Mutating a minibinder against acetyl-CoA decarbonylase/synthase subunit delta

The binder covers a largely helical surface of the bacterial acetyl-CoA decarbonylase/synthase complex subunit delta. Hydrophobic side chains lie there among charged ones, bordered by loops from the target's N-terminal region.

Target sequence: MAFSVQTEKYSGKMGTLTFGSGDQAITVGGQAAMPFATFDGELPNKPIVAMEVYDVVSPDWPAAVVEPFKDVINDPIAWAKKNVEEYGAKAICLQLISTDPNGEDKDAAYAADLVAKMLDAISVPLVVWGSGNVEKDAEVLAKVCEVSEGKNLLVGPAVEENYKKIAAAALGYGHSVVSQSPIDVNMAKQMNILISNLGLPMNKIIMEPSTAALGYGVEYSYSVMERISLAALAQNDEKMQCPIINDIGKECWKAREVMLTDEEEPSFGPDQEKRGVLWEAITALDMAIAGSNLLIMRNPKAVKLVEESIDELMA

Starting binder, 68 residues in three helices: GYKEEREKVQKELYELHKEFKKNPDDEDKQVEISLKIVNLLTALMIIYFAEKAGEPELIEFYKKLMVR

A model of the two together, with the target as the first chain:
Amino acid sequence: MAFSVQTEKYSGKMGTLTFGSGDQAITVGGQAAMPFATFDGELPNKPIVAMEVYDVVSPDWPAAVVEPFKDVINDPIAWAKKNVEEYGAKAICLQLISTDPNGEDKDAAYAADLVAKMLDAISVPLVVWGSGNVEKDAEVLAKVCEVSEGKNLLVGPAVEENYKKIAAAALGYGHSVVSQSPIDVNMAKQMNILISNLGLPMNKIIMEPSTAALGYGVEYSYSVMERISLAALAQNDEKMQCPIINDIGKECWKAREVMLTDEEEPSFGPDQEKRGVLWEAITALDMAIAGSNLLIMRNPKAVKLVEESIDELMA
Amino acid sequence: GYKEEREKVQKELYELHKEFKKNPDDEDKQVEISLKIVNLLTALMIIYFAEKAGEPELIEFYKKLMVR
Repeated sequence: MAFSVQTEKYSGKMGTLTFGSGDQAITVGGQAAMPFATFDGELPNKPIVAMEVYDVVSPDWPAAVVEPFKDVINDPIAWAKKNVEEYGAKAICLQLISTDPNGEDKDAAYAADLVAKMLDAISVPLVVWGSGNVEKDAEVLAKVCEVSEGKNLLVGPAVEENYKKIAAAALGYGHSVVSQSPIDVNMAKQMNILISNLGLPMNKIIMEPSTAALGYGVEYSYSVMERISLAALAQNDEKMQCPIINDIGKECWKAREVMLTDEEEPSFGPDQEKRGVLWEAITALDMAIAGSNLLIMRNPKAVKLVEESIDELMA
Repeated sequence: GYKEEREKVQKELYELHKEFKKNPDDEDKQVEISLKIVNLLTALMIIYFAEKAGEPELIEFYKKLMVR
């Protein structure tokens, strides 16, 4: 009577990436099954959550987002420590919002010093995420790599317009790179080729193929991730065999269903916190099933739900 | 749990995956198929989390939010 899960065998599999150093380094990737069946096939390294920390936060964050961090939200080092020590984070993603020229415009030396201090304060691997300003991110992330030589950070995102400086610094100072592309499998491949042609090995590249939240285009992210997996697994395209990272918390906590109170939109009902926690958890699990190896997440209750679910799926 | 609910829809997910592969040059069709897949996975996740929390009313809560 039991319906067995049908899996297909492929000539290729996703590669792996290790970031961090020493006993706390984490390896991600290596899956050999298509999305929807990720946990039914070979998956040697479970998906990992990196909890985000912002060096400057928006005043628009709803109370449900702020509450778990209210005592540390203005101190990114303390915030990272709380995520690790209280919320059990296995990795941290530092979002360097302060370097945005349209905001505080902090310089590369400031950002690199902050990263160095964070590395001294936490024992888990660190992802370092730029502000999104193409030109400034190249300068900032190159300096971060230089100051933290040999720490095996995961830095990015790198895009077509700025990858040369970021990837060269990662290669020269011993780090890994986030290769970012739009919802377009050919652009994902092009980015990996461009970065690897500078000499950065494929096992130092992780793909960010654009992340969209539940109700806000998650199907486009799923679609491009399935196309990536087809190229890597079925076509055995070695330039597509990098693990996948998704920037989930940022996208989920922008949703109207999360940002609006019941006074602002009565049809959503009164439990704003529950809406946000489950929105993030469901989006993250959809991405994990789609083949994501590294999930950047915000809310500790959502993280707990996702990690427990991944453990059950791996069992 | 999720595994049990997944078994109930696994054949449909597999057929959608096959349909996805049949349309390698039609991005719009692939996105349409991906929406069907994601909707099934999301429904499974809502059921899973409602059962885990001991709150079966959560299923109706999310159905209202997702219906727009």

The structures and binding effects described here may be plausible, but all are computed rather than measured. Each mutant is made from the running best, initially the starting binder, and compared with it.

Binder mutation F20L, in helix 1, leaves the prediction about level. Phenylalanine lies against target S223, E226, R227 and L230, while leucine reaches only E226 and L230. A new hydrogen bond from binder S34 to target E226 replaces one from binder H17, so rearrangement may compensate. F20 stays.

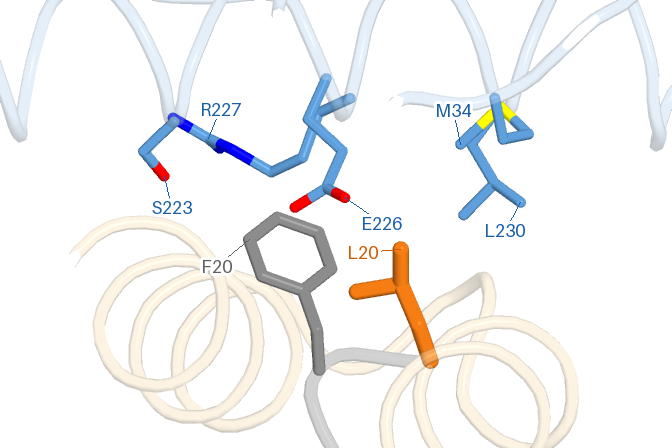
F20L beside target M34, S223, E226, R227 and L230, with the old side chain gray, the new one orange and target residues blue. Throughout, dashed lines are the polar contacts of just the one model drawn; a bond that most other predictions lack is treated as absent in the text.

S34T, in helix 2, is predicted to destabilize the complex greatly. Serine sits against target E219 and S223; threonine meets Y222 and S223 and hydrogen-bonds to E226. Meanwhile binder H17 loses its bond to target E226, and binder R6 its salt bridge to target D40. The branched side chain may crowd this spot and displace helix 1. The mutant is dropped.

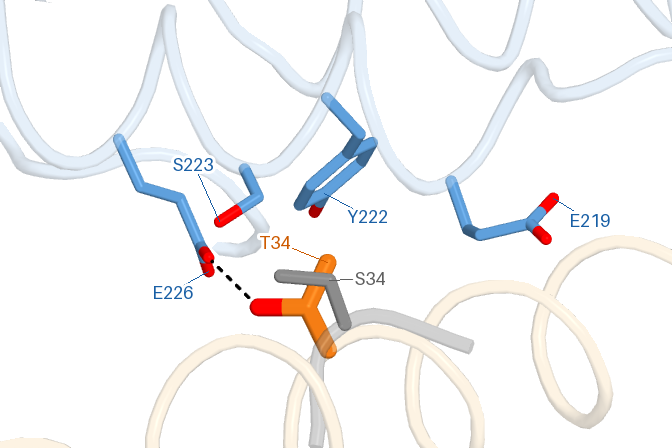
S34T with target E219, Y222, S223 and E226.

K11Y, in helix 1, makes little difference to the calculation. Lysine rests on target F3, which tyrosine only grazes, suggesting that this contact contributes little. The starting binder remains the running best.

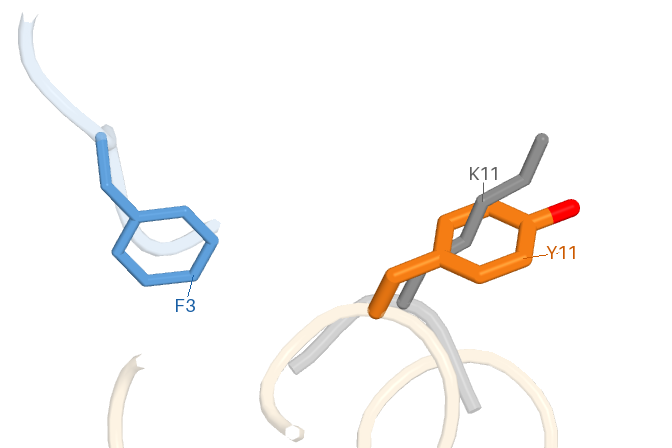
K11Y beside target F3.

The helix 2 mutant L35N is predicted to bind more weakly. Both side chains contact target E219, but leucine probably covers the glutamate's carbon stem better than a polar amide that is costly to remove from water. Binder K21 and L65 also lose contact with target L230 and F268, respectively. L35 is retained.

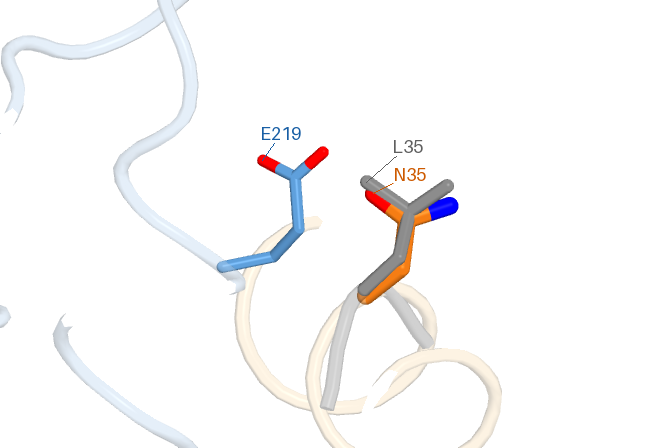
L35N beside target E219.

Y14F, in helix 1, comes out far ahead in the prediction. Tyrosine touches target Q6 and F36; phenylalanine keeps both and adds E8 and M34. Nearby, binder H17 gains a hydrogen bond to target E8, and binder E7 and L13 pick up target F3 and F36, respectively. Without its hydroxyl, the ring may settle more easily against the nonpolar methionine and phenylalanine. This mutant becomes the running best.

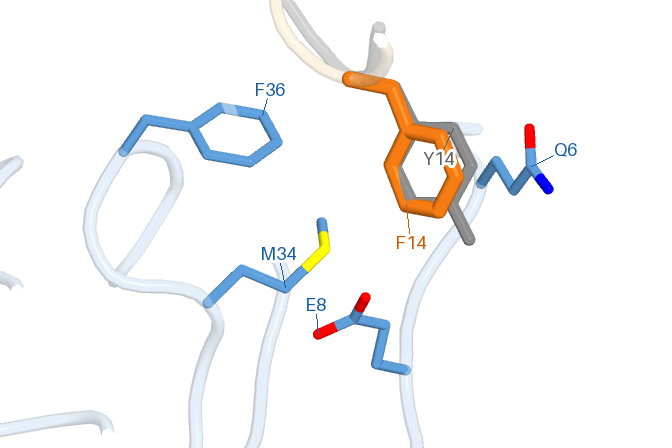
Y14F among target Q6, E8, M34 and F36.

On that background, R6Y in helix 1 is disfavored by the calculation. Arginine forms a salt bridge with target D40. Tyrosine offers that aspartate a neutral hydrogen bond and leans on target F3, which apparently does not make up for the lost charge pairing. Arginine stays.

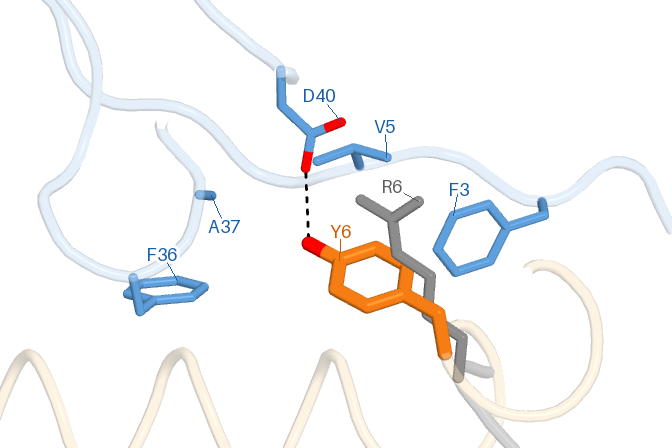
R6Y with target F3, V5, F36, A37 and D40.

Next along the helix, E7D comes out behind in the prediction. The mutation keeps the charge and shortens the side chain by one carbon. Both residues touch target F3, so the contacts do not explain the result. E7 is kept.

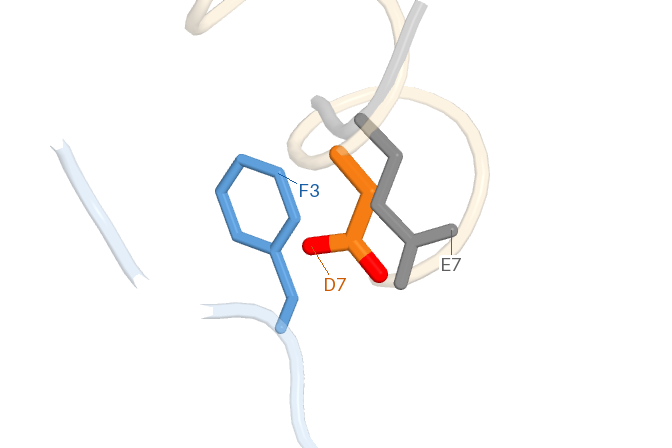
E7D beside target F3.

Y62F, in helix 3, is predicted to bind about as tightly as the running best. Tyrosine contacts target I282, and phenylalanine adds L214 and W279. However, the salt bridge from binder E55 to target K274 disappears, possibly cancelling the broader hydrophobic contact. The mutation is not carried forward.

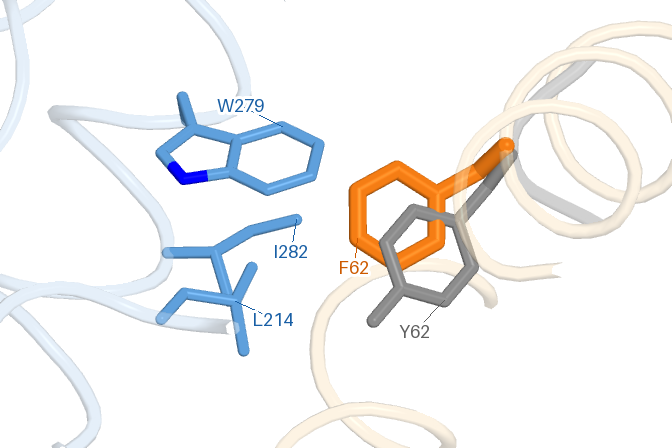
Y62F with target L214, W279 and I282.

I46A, in helix 2, is predicted to destabilize the complex. Isoleucine only brushes target I282, and alanine makes no lasting target contact. Helix 3 changes too: binder F61 gains target W279, but binder M66 loses it, and binder L65 leaves target F268 and R275. Isoleucine may therefore help position the neighboring helix. It stays.

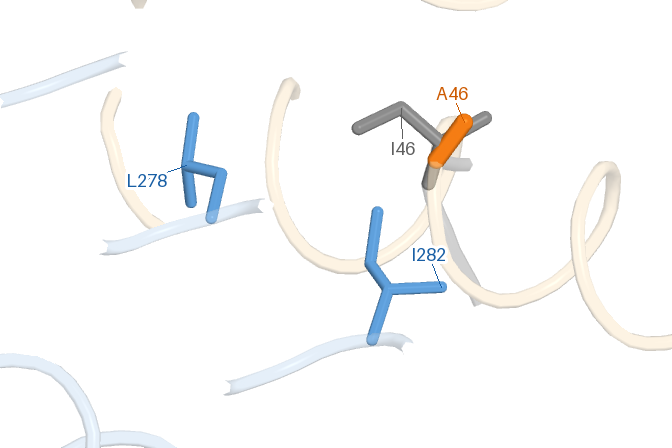
I46A near target L278 and I282.

The calculation favors M66F, in helix 3. Methionine reaches only target W279, whereas phenylalanine spans L214, L278, W279 and I282. A broad nonpolar ring seems to fill this hydrophobic patch more fully, even though binder L65 loses its contact with the tryptophan. Y14F/M66F is now the running best.

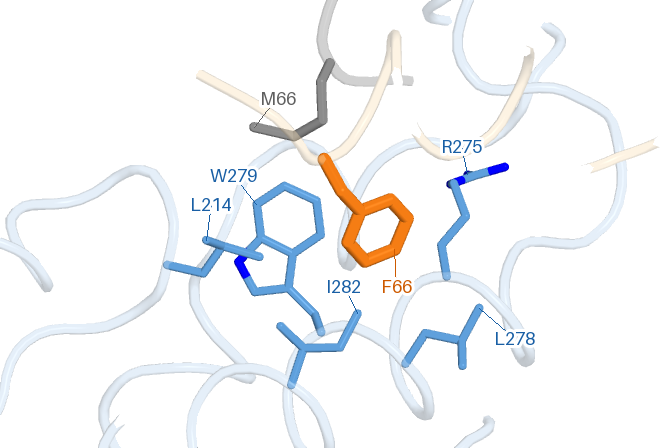
M66F among target L214, R275, L278, W279 and I282.

H17W, in helix 1, is neither favored nor disfavored by the calculation. Histidine hydrogen-bonds to target E8 and E226 and touches F36. Tryptophan keeps the bond to E8 and spreads over target M34, P35, F36, E226 and L230. The added packing may just balance the lost hydrogen bond to E226. H17 remains.

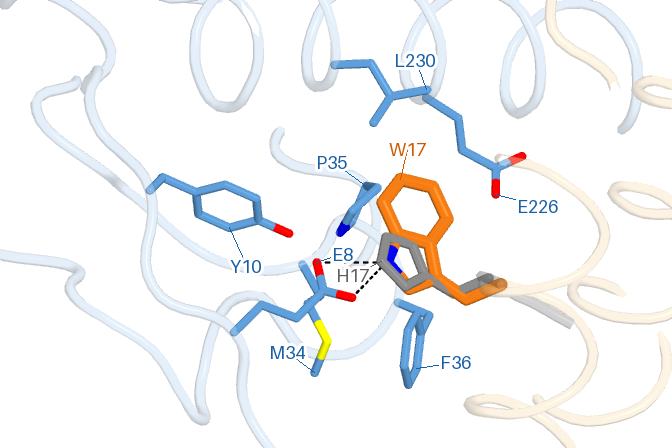
H17W with target E8, M34, P35, F36, E226 and L230.

With K11W, predicted binding is essentially unchanged. Lysine's contact with target F3 goes, and tryptophan finds no stable partner on the target. As with tyrosine, a ring appears to have little to gain here. The running best stands.

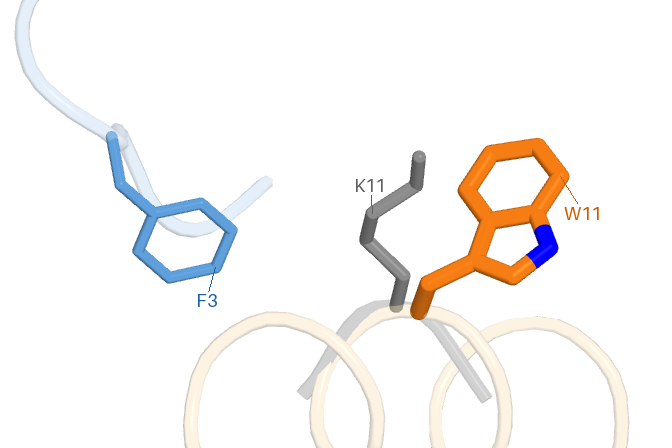
K11W near target F3.

V31I, in helix 2, comes out even in the prediction. Valine and isoleucine both lie against target Y220, and the extra carbon reaches no new partner. Valine is retained.

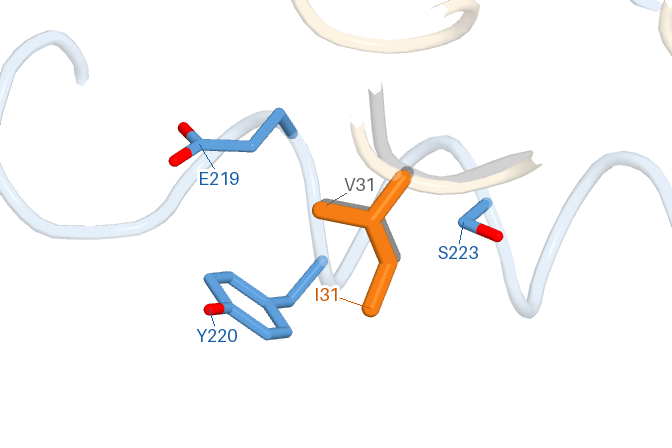
V31I with target E219, Y220 and S223.

The F66H mutant is predicted to bind more weakly. Where phenylalanine covers target L214, L278, W279 and I282, histidine merely skims L214 and W279. Binder F61 also loses target F268. Taken with the methionine result, this suggests that the patch needs both breadth and hydrophobicity, and a small polar ring falls short. F66 stays.

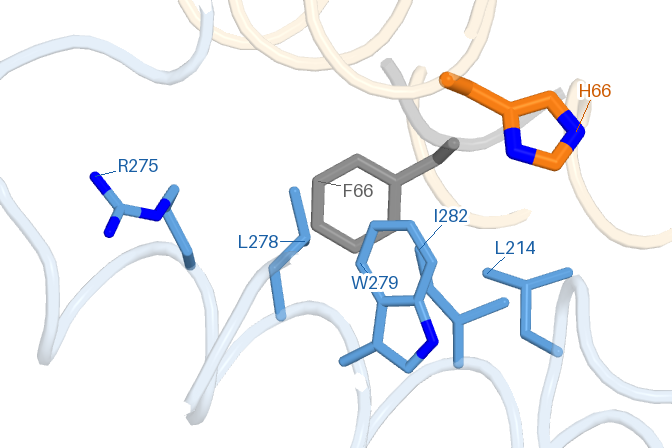
F66H among target L214, R275, L278, W279 and I282.

Y48K, in helix 2, has little effect on the predicted stability of the complex. Tyrosine hydrogen-bonds to target E312; lysine forms a salt bridge there and a hydrogen bond to target S309. Either polar arrangement seems to serve, and the mutation is not adopted.

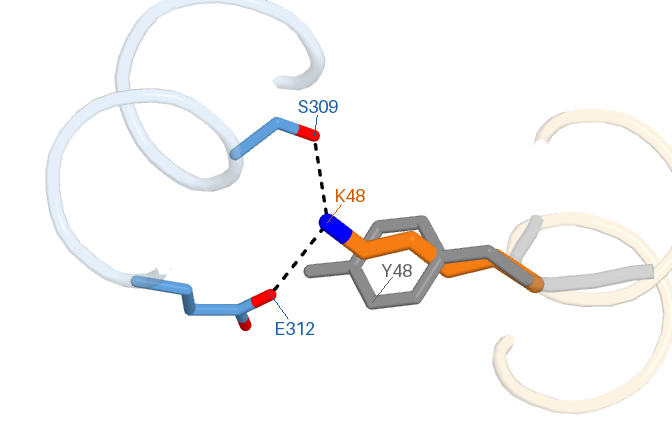
Y48K beside target S309 and E312.

The best design overall is Y14F/M66F, which comes out far ahead of the starting binder in the prediction and has a confidently modelled interface.

Final sequence: GYKEEREKVQKELFELHKEFKKNPDDEDKQVEISLKIVNLLTALMIIYFAEKAGEPELIEFYKKLFVR

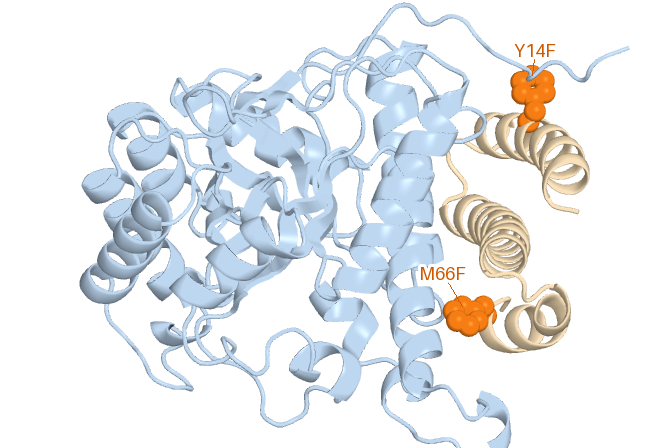
The whole final complex, with the target pale blue, the binder pale orange and the Y14F/M66F side chains as orange spheres.

Against this target, the predictions favor a nonpolar ring at each of two separate sites: binder F14 beside target F36, and binder F66 on target L214, L278, W279 and I282. Between them, binder V38, L41, M45 and F49 form a hydrophobic face along helix 2, though no mutant tests these residues. On that helix the calculation prefers a small serine at 34 and sizeable aliphatic side chains at 35 and 46. On helix 1 it prefers arginine at 6, paired with target D40, and glutamate over aspartate at 7.

Binder positions 11, 17, 20, 31, 48 and 62 tolerate the substitutions tried without predicted gain, even where contacts are added. The predictions argue most strongly against threonine at 34 and a ring hydroxyl at 14. They also favor avoiding polar replacements at 35 and 66, truncation at 46, and loss of the positive charge at 6.